# What a Ferredoxin-Domain Surface Asks of an Antibody

What does an antibody meet on this target? The covered surface has a greasy, largely aromatic hollow, an acidic strip beside it, and a rim of loops with exposed backbone. The target is a (2Fe-2S) ferredoxin domain-containing protein from Myxococcota, and the binder is an antibody Fv. Every structure and every binding effect here comes from computation; none was measured.

Target: MAAMTERKRFQILVCDGPSCGITHESETLVEHIEGRLDKEAALQGRAECAALTCFGRCDEGPNLMIRELAPGEDGSTEPDFDLLYGVRGLYLGVDQAKVDRVLDSHVAKDEAVEAWVESYE

Starting design, heavy then light chain: VH: QVQLQQSGPELVKPGVSVKISCKASGYTFTRHSIYWVKQRPGQGLEWIGWIRPNTGATKYNEKFKGKATLTADTSSSTASMQLSSLTSEDSAVYFCARRGFVGLDYWGQGTSVTVSS VL: DIVLTQSPASLAVSLGQRATISCRASESLSYKSNSFVNWYQQKPGQPPKLLIYRASKLESGIPARFSGSGSRTDFTLTINPVEADDVATYYCQQNYMAPITFGSGTKLEIK

Predicted starting complex, target first:
Amino acid sequence: MAAMTERKRFQILVCDGPSCGITHESETLVEHIEGRLDKEAALQGRAECAALTCFGRCDEGPNLMIRELAPGEDGSTEPDFDLLYGVRGLYLGVDQAKVDRVLDSHVAKDEAVEAWVESYE
Amino acid sequence: QVQLQQSGPELVKPGVSVKISCKASGYTFTRHSIYWVKQRPGQGLEWIGWIRPNTGATKYNEKFKGKATLTADTSSSTASMQLSSLTSEDSAVYFCARRGFVGLDYWGQGTSVTVSS
Amino acid sequence: DIVLTQSPASLAVSLGQRATISCRASESLSYKSNSFVNWYQQKPGQPPKLLIYRASKLESGIPARFSGSGSRTDFTLTINPVEADDVATYYCQQNYMAPITFGSGTKLEIK
């Protein structure tokens, strides 16, 4: 769109805890996400993927969080866990199809997948 | 305000089944898993399982597979647990709890189940 | 399954004094800079109430006289000063690895 419109940038956090990260499931999801971010114009420059430390939700995993990055913020490193509290972007029990839907909606269009996103007040 | 209202106490004979309900209000029911926890008198807490109401997905502690069955009815915002083939070991208080971001942040009042001969 | 062993099983503490409750895990509950241990308070006749998450963070509405510390396998809940309202059983709980598990419990009484 117009160059004067600054699109939001997102961090994509994939759970790397014992039930999520010890198996190959999280690594496979990270590789898939990174591949799409590298190759698709709708996603290029929109997000950075980081392997997150455990959310404490591994019994409900694999888990993914979409978090908005502040201007200039480095999205390739693990954030302070306290920044995640209250963020409306946690998706539980994801597979590749759900990840794709989240990328297409939450990242590409700035539209959370309302039916799946956890809501915290 | 978030509330989880459980069904009342049950006094039953061995070998029957019982169903405990947990009605949620004050939040969007489909956006939080409901956990179930057992507490026997004078003893600790045991996780039974959880249900994700939006999909019906469940996970059970292996100790409770075949004993507990979890369901959710999104139209009434009610999670339920059925306990089958009751024995004296099933006499306990059973809690439903909402899973928040960091822990079990809201709990029902508990349902006492007493299995007597 | 990760076993959480609490000590002591019960304690009696005078009003205004410090209570210290230990939770020991059979495996490390720490990953990088975070420890995935919660503490719950259960007053008689009531459901458990979340006090502390990620070993040391206070849940909203919990008084600052409750604090948590520790890392890896050894965790501590401290109540200082103890008030009459603190008569309860305290449970540690790990949410690091499925299945989630609770500690054996520590009963606090006022002497």
């Amino acid at each position: 769109m117009a160059a004067m419109t600054e699109r939001k940038r997102f961090q994509i956090l994939v759970c790397d805890g014992p039930s999520c990260g010890i198996t190959h499931e999280s690594e496979t999801l990270v590789e898939h996400i990174e591949g799409r971010l590298d190759k698709e114009a709708a996603l290029q420059g929109r997000a950075e993927c980081a392997a997150l430390t455990c959310f404490g939700r591994c019994d409900e995993g694999p888990n993914l969080m979409i978090r908005e990055l502040a201007p200039g913020e480095d999205g390739s490193t693990e954030p302070d866990f306290d920044l995640l509290y209250g963020v409306r972007g946690l998706y539980l029990g994801v597979d590749q199809a759900k990840v794709d839907r989240v990328l297409d909606s939450h990242v590409a269009k700035d539209e959370a997948v309302e039916a799946w996103v956890e809501s915290y007040e | 305000q978030v509330q989880l209202q459980q069904s009342g106490p049950e006094l039953v004979k061995p070998g029957v089944s019982v169903k405990i309900s947990c009605k949620a209000s004050g939040y969007t029911f489909t956006r939080h898993s409901i956990y179930w926890v057992k507490q026997r008198p004078g003893q600790g807490l045991e996780w039974i399982g959880w249900i994700r109401p939006n999909t019906g997905a469940t996970k059970y502690n292996e100790k409770f597979k075949g004993k507990a069955t979890l369901t959710a009815d999104t139209s009434s915002s009610t999670a339920s647990m059925q306990l089958s083939s009751l024995t004296s070991e099933d006499s306990a208080v059973y809690f439903c709890a909402r899973r928040g971001f960091v822990g079990l942040d809201y709990w029902g009042q508990g349902t006492s189940v007493t299995v007597s001969s | 399954d990760i076993v959480l062993t609490q000590s002591p099983a019960s304690l009696a503490v005078s009003l205004g004094q410090r209570a210290t409750i230990s939770c020991r895990a059979s495996e490390s509950l720490s990953y990088k800079s975070n420890s995935f241990v919660n503490w719950y308070q259960q007053k008689p006749g009531q459901p458990p109430k979340l006090l502390i998450y990620r070993a040391s963070k206070l849940e909203s509405g919990i008084p600052a006289r409750f604090s948590g510390s520790g890392s890896r396998t050894d965790f501590t809940l401290t109540i200082n000063p103890v008030e009459a309202d603190d008569v309860a059983t305290y449970y540690c709980q790990q949410n690091y690895m499925a299945p989630i598990t609770f500690g054996s419990g520590t009963k606090l009484e006022i002497k």

Numbering runs sequentially along each chain. Binder residues carry their chain's name; residues without one belong to the target.

Where does the starting design sit? Heavy-chain F101 fills the hollow formed by M65, F81, L84, Y85, L90 and Y120. Heavy-chain S33, Y35, W50 and R52 reach the acidic pair D59 and E60. The light chain covers D16, P18, T53, C54 and G56.

## Light-chain F36K + Y53F

Light-chain F36 packs on C54 and G56, and light-chain Y53 packs on Y85. What if the first becomes a lysine and the second loses only its hydroxyl?

The variant is much less likely to bind, by the model, and the starting design remains the running best. No trustworthy placement emerges, so there are no new contacts to read. A charge where an aromatic ring sat may be the larger problem, but the swaps are not separated.

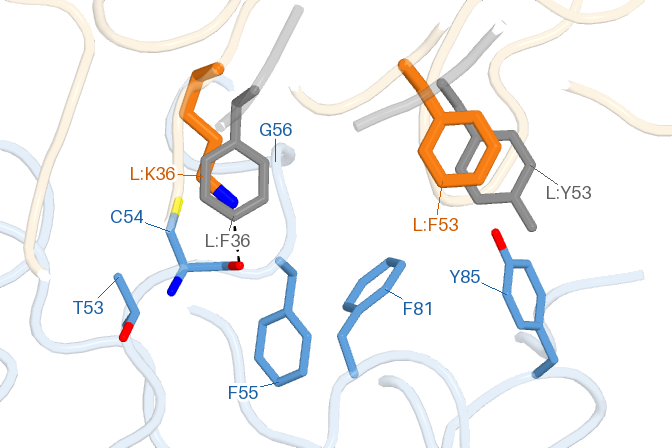
Light-chain F36K and Y53F near T53, C54, F55, G56, F81 and Y85, with old side chains gray, new ones orange and target residues blue. These views use one predicted model apiece and draw its polar contacts as dashes; some don't hold up in repeat predictions, and the text doesn't count them.

## Light-chain F36N

The same phenylalanine, still on C54 and G56, now becomes a small polar asparagine. Does the surface miss the ring?

This swap is computed to be favorable, and it becomes the running best. The side chain of light-chain N36 hydrogen-bonds to the backbone of C54 and packs on F55 and G56. The likely reason is that asparagine can pair with exposed backbone, which phenylalanine cannot.

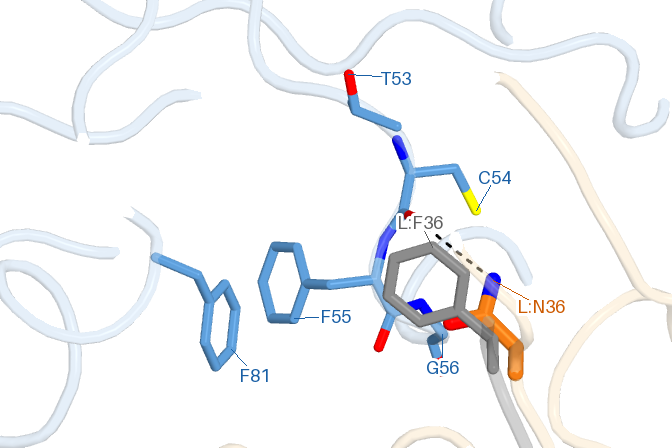
Light-chain F36N beside T53, C54, F55, G56 and F81.

## Heavy-chain V102H + light-chain I100S

Heavy-chain V102 packs on F81 and Y85, while light-chain I100 only grazes D59. Can both positions turn polar?

Together the swaps are computed to be strongly unfavorable, so the running best stands. Heavy-chain H102 makes only slight contact with E121, and light-chain S100 has no lasting contact. Nearby, heavy-chain F101 loses M65 and F81. Perhaps histidine is too polar for valine's greasy surroundings.

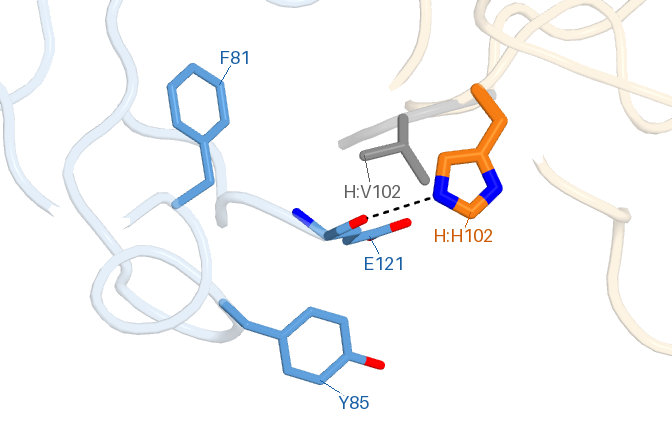
Heavy-chain V102H near F81, Y85 and E121.

## Heavy-chain R31K + F101Y + light-chain Y53L + Y96K

Heavy-chain R31 forms a salt bridge with E114 and packs on S119, but lies near the like-charged R88. Heavy-chain F101 fills the hollow, now touching F55 too. Light-chain Y53 brushes F81 and Y85; light-chain Y96 packs on P18, and its backbone hydrogen-bonds to S19. What happens when all four change?

By the model, this variant is far less likely to bind, and it is not carried forward. With no dependable placement, the contacts cannot say which swap is to blame. One candidate is the lysine that replaces a ring packed on proline.

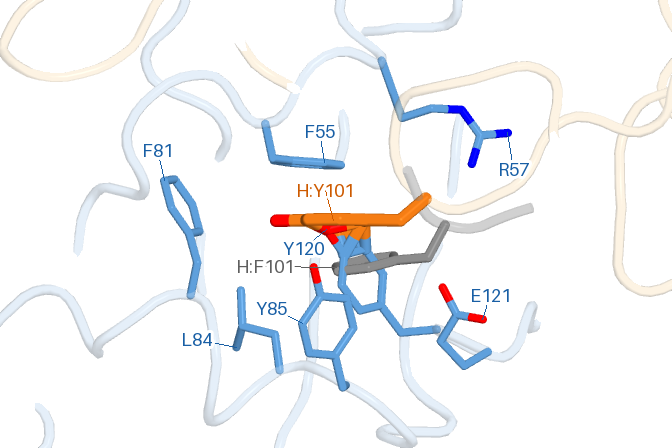
Heavy-chain F101Y near F55, R57, F81, L84, Y85, Y120 and E121.

## Heavy-chain F101Y + V102N + light-chain R54Q + Y96V

Here heavy-chain F101 leaves the hollow to a tyrosine, and its neighbor V102, on F81 and Y85, becomes asparagine. Light-chain R54, which packs on F81, becomes glutamine; light-chain Y96, on P18, becomes valine. Is the hollow tolerant of polarity?

The combination is computed to be highly unfavorable, leaving the running best in place. Again the model offers no placement to trust. Added polarity at two greasy positions is a plausible cause, though the light-chain swaps may share it.

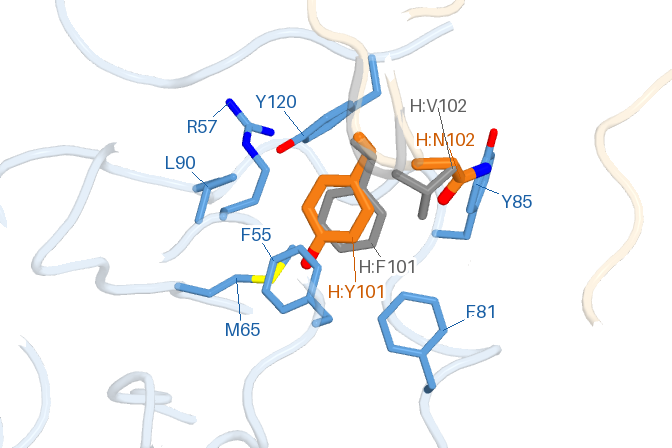
Heavy-chain F101Y and V102N, with the variant laid onto the earlier design's pose, near F55, R57, M65, F81, Y85, L90 and Y120.

## Heavy-chain F101I + light-chain I100D

Suppose the hollow's phenylalanine stays greasy but loses its ring, becoming isoleucine. Meanwhile light-chain I100, just touching D59, becomes aspartate. Is greasiness enough?

Binding is predicted to be much less likely, and the running best is unchanged. The placement is too uncertain to show new contacts. Isoleucine cannot stack as a ring does, but an aspartate near D59 could also repel, so the cause stays open.

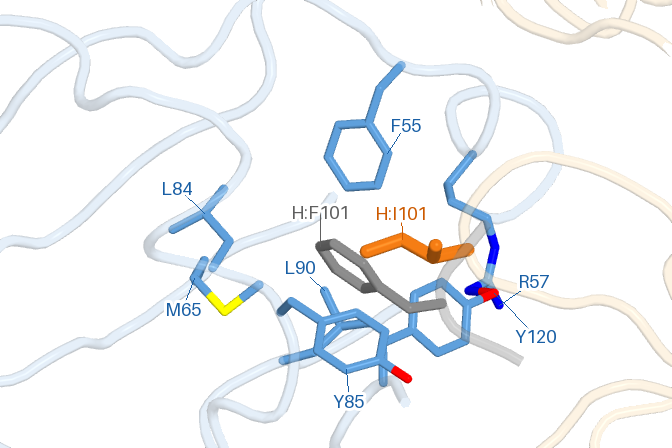
Heavy-chain F101I near F55, R57, M65, L84, Y85, L90 and Y120.

## Heavy-chain S33V + R99F + F101M + light-chain N95S

Heavy-chain S33 hydrogen-bonds to E60. Heavy-chain R99 hydrogen-bonds to the backbone of G56 and packs on R57, despite their like charges. Heavy-chain F101 still fills the hollow, and light-chain N95 packs on G56. Can mostly greasy replacements serve?

The model rates this variant far less likely to bind; it is set aside. No placement is reliable enough to interpret. Valine's side chain cannot hydrogen-bond to E60, which may contribute, but four swaps came together.

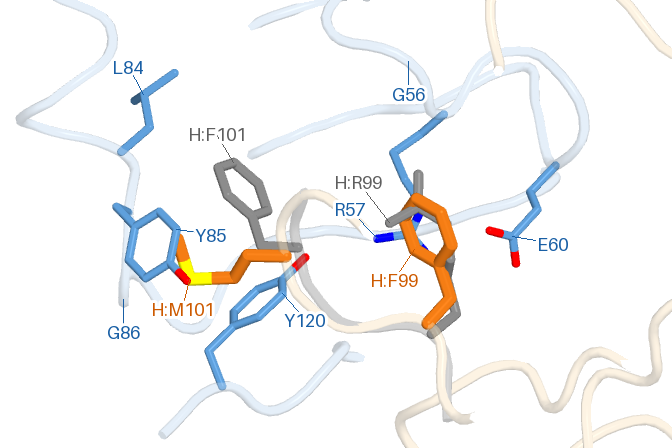
Heavy-chain F101M and R99F, with the variant laid onto the earlier design's pose, near G56, R57, E60, L84, Y85, G86 and Y120.

## Heavy-chain R31K + S33A + V102D + light-chain N36F

Heavy-chain R31 bridges to E114 near R88, S33 hydrogen-bonds to E60, and V102 packs on F81 and Y85. Light-chain N36 holds the backbone of C54. What if the last returns to phenylalanine while the other three change?

This set is computed to be very unfavorable, and the running best holds. Here the contacts are readable. Heavy-chain K31 hydrogen-bonds to the backbone of E114 but remains near R88. Heavy-chain A33 and D102 are left with only light contact, and light-chain F36 packs on C54, F55, G56 and F81. The lost hydrogen bonds to E60 and C54 probably matter, in unknown shares.

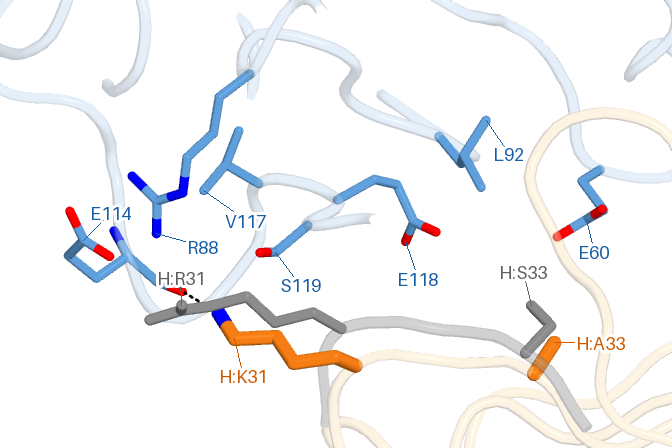
Heavy-chain R31K and S33A near E60, R88, L92, E114, V117, E118 and S119.

## Heavy-chain D105T

Heavy-chain D105 has no lasting contact with the target. Does that make it free to change?

By the model, the threonine variant is far less likely to bind, so D105 stays. No confident placement results, and the contacts do not explain why. The aspartate may help hold its loop in shape, but that is only a possibility.

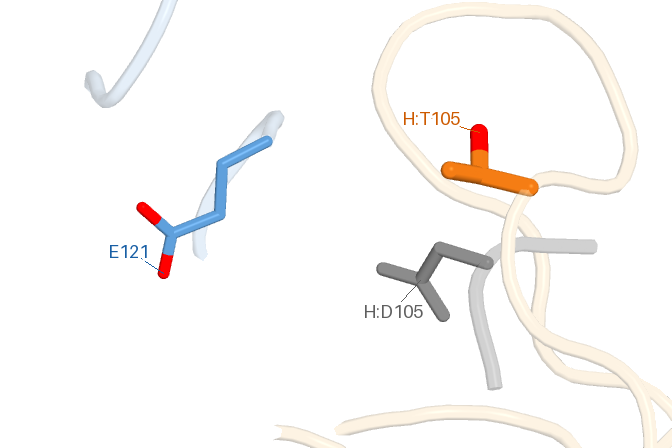
Heavy-chain D105T near E121.

## Light-chain Y31F

Light-chain Y31 hydrogen-bonds to D16 and packs on D16, G17, P18 and T53. How much is its hydroxyl worth?

The swap is computed to be neutral, about level with the running best, which is kept. Light-chain F31 retains all four packing partners and loses the hydrogen bond. The ring seems to supply most of what this position gives.

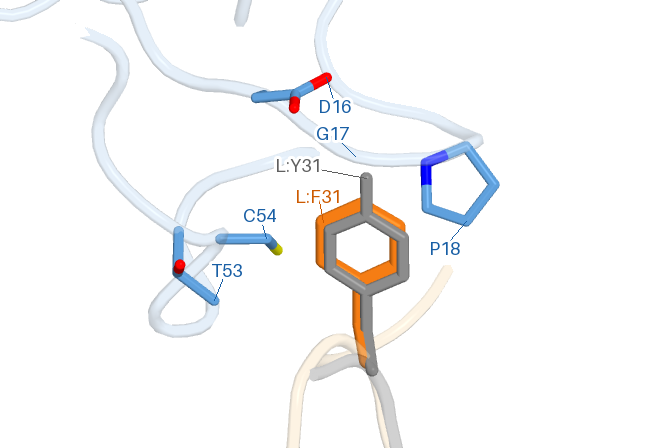
Light-chain Y31F near D16, G17, P18, T53 and C54.

## Heavy-chain R31K + light-chain Y53E

Heavy-chain R31 still bridges to E114 and packs on S119, close to R88. Light-chain Y53 brushes F81 and Y85. Would a slimmer positive charge and a new negative one suit them?

The pair is more likely to bind, by the model, and becomes the running best. Heavy-chain K31 keeps E114 and S119, adds hydrogen bonds to the backbone of E114 and V117, and no longer crowds R88. Light-chain E53 hydrogen-bonds to Y85 and packs on it. Relief from like charge may help, but neither swap can claim the gain alone.

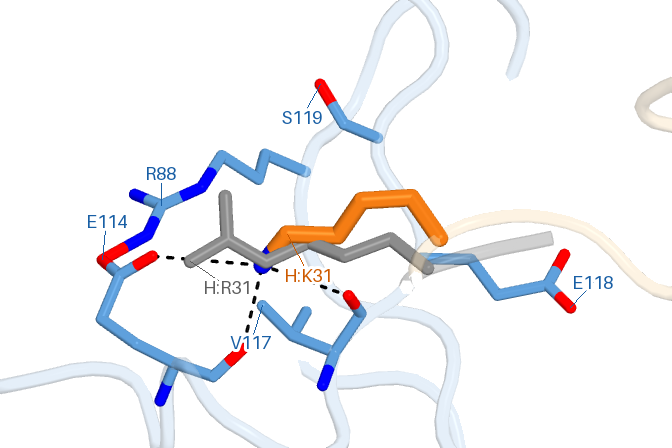
Heavy-chain R31K near R88, E114, V117, E118 and S119.

## Heavy-chain S33I + Y35R + F101I + light-chain R54G

Heavy-chain S33 and Y35 hydrogen-bond to the acidic strip, S33 to E60 and Y35 to both D59 and E60. Heavy-chain F101 fills the hollow, and light-chain R54 packs on F81, bridges to D82 and hydrogen-bonds to Y85. What survives if all four go?

The model predicts a variant much less likely to bind, and nothing is carried forward. It gives no firm placement. Glycine has no side chain to replace arginine's contacts, one likely loss among several.

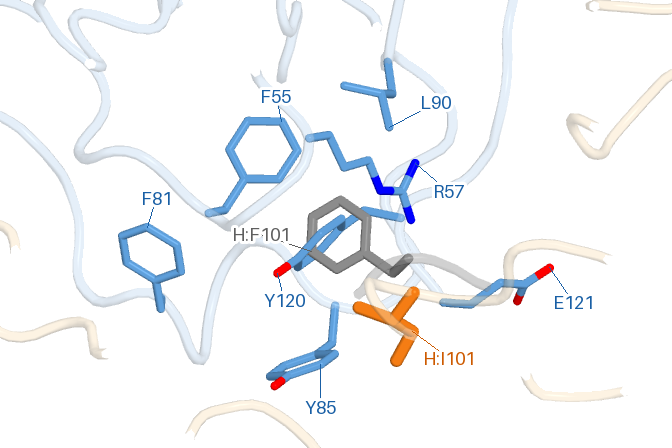
Heavy-chain F101I near F55, R57, F81, Y85, L90, Y120 and E121.

## Heavy-chain H32S + F101Y + light-chain Y31S + E53D

Heavy-chain H32 hydrogen-bonds to the backbone of S119 and packs on Y120, while F101 fills the hollow. Light-chain Y31 covers D16, G17, P18 and T53, and E53 meets Y85. Can smaller or more polar versions do these jobs?

Together they are computed to be strongly unfavorable; the running best stays. Heavy-chain Y101 remains in the hollow and hydrogen-bonds to the backbone of L84, but no longer packs on F55 or M65. Heavy-chain S32 and light-chain S31 make only faint contact, and light-chain D53 keeps its hydrogen bond to Y85. Serine is probably too small to replace light-chain Y31's ring.

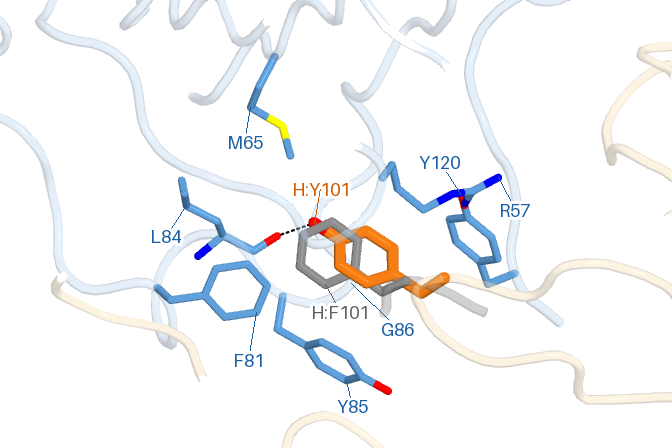
Heavy-chain F101Y near R57, M65, F81, L84, Y85, G86 and Y120.

## Heavy-chain R99S + G103A + light-chain N34D + Y96L

Heavy-chain R99 bridges to D59 and E60 and holds the backbone of G56, yet sits against like-charged R57. Heavy-chain G103 has no steady contact. Light-chain N34 hydrogen-bonds to the backbone of C54, and Y96 packs on P18 and C54. What does changing all four do?

This variant is computed to be favorable and becomes the running best. Heavy-chain S99 hydrogen-bonds to R57, and light-chain L96 keeps P18 and C54. Heavy-chain A103 and light-chain D34 have no steady contact. Removing the charge clash at R57 may outweigh the lost salt bridges, but the gain belongs to the set.

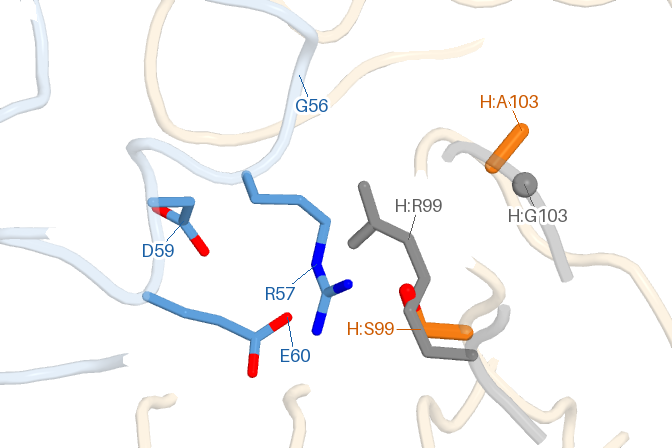
Heavy-chain R99S and G103A near G56, R57, D59 and E60.

## Heavy-chain V102Q + light-chain Y31K

Heavy-chain V102 now packs on F55 and F81; light-chain Y31 hydrogen-bonds to D16 and packs on D16, G17, P18 and I22. Could longer polar chains do as well?

The model makes this pair far less likely to bind, and the running best is retained. Heavy-chain Q102 hydrogen-bonds to the backbone of F55 and still packs on F81, but light-chain K31 packs only on T53. Losing the light-chain ring is the plainer suspect, though not an isolated one.

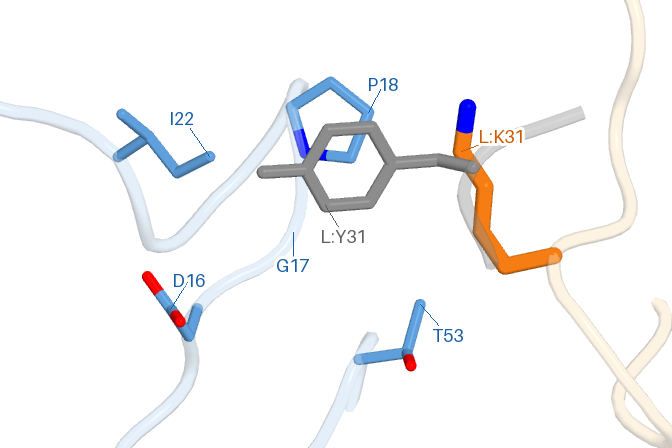
Light-chain Y31K near D16, G17, P18, I22 and T53.

## Heavy-chain H32F + light-chain N95E

Heavy-chain H32 packs on Y120, and light-chain N95 packs on G56. Does a greasier ring, or a negative charge, improve either?

The two swaps are computed to be highly unfavorable, so neither is kept. Both new residues hold the same partners as before, so these contacts do not explain the drop.

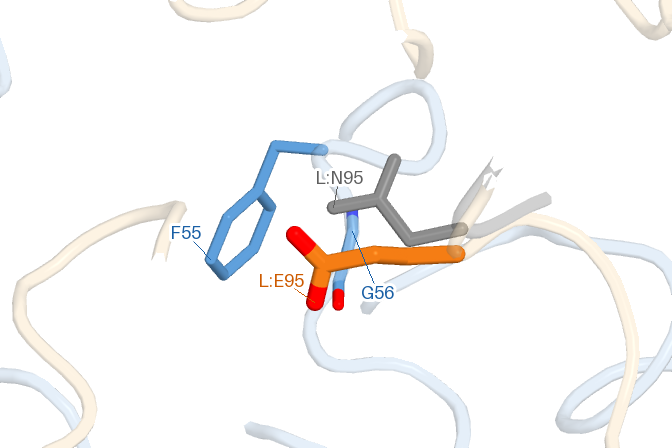
Light-chain N95E near F55 and G56.

## The design that remains

The overall best is the variant that added heavy-chain R99S + G103A and light-chain N34D + Y96L to the earlier light-chain F36N, heavy-chain R31K and light-chain Y53E. It is far more likely to bind than the starting design, by the model.

Final design, heavy then light chain: VH: QVQLQQSGPELVKPGVSVKISCKASGYTFTKHSIYWVKQRPGQGLEWIGWIRPNTGATKYNEKFKGKATLTADTSSSTASMQLSSLTSEDSAVYFCARSGFVALDYWGQGTSVTVSS VL: DIVLTQSPASLAVSLGQRATISCRASESLSYKSDSNVNWYQQKPGQPPKLLIERASKLESGIPARFSGSGSRTDFTLTINPVEADDVATYYCQQNLMAPITFGSGTKLEIK

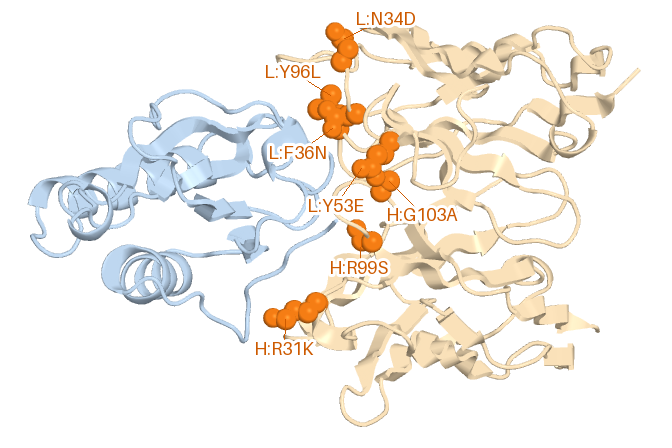
The whole final complex, with the target pale blue, the binder pale orange, and side chains that differ from the start shown as orange spheres.

## What this target wants from a binder

What do the predictions favor? First, fill the hollow with an aromatic, greasy side chain: heavy-chain F101 touches more of the target than any other residue, and every variant replacing it with tyrosine, isoleucine or methionine fares far worse, though always alongside other swaps. Keep its neighbor V102 greasy too; histidine, asparagine, aspartate and glutamine all appear only in losing sets.

Next, meet D59 and E60 with hydrogen-bonding or positive side chains, as heavy-chain S33, Y35, W50, R52 and K59 do. At heavy-chain 31, lysine suits the E114 and V117 edge, but its benefit depends on its companions.

On the light chain, asparagine at 36 has the clearest support, since it was tested alone. Position 31 wants a ring, tyrosine or phenylalanine. Leucine at 96 and glutamate at 53 belong to winning sets, without separate proof.

What should be avoided? Polar swaps around the hollow, positive charge crowding R57 or R88, and the assumption that a residue without target contact, such as heavy-chain D105, is free to change.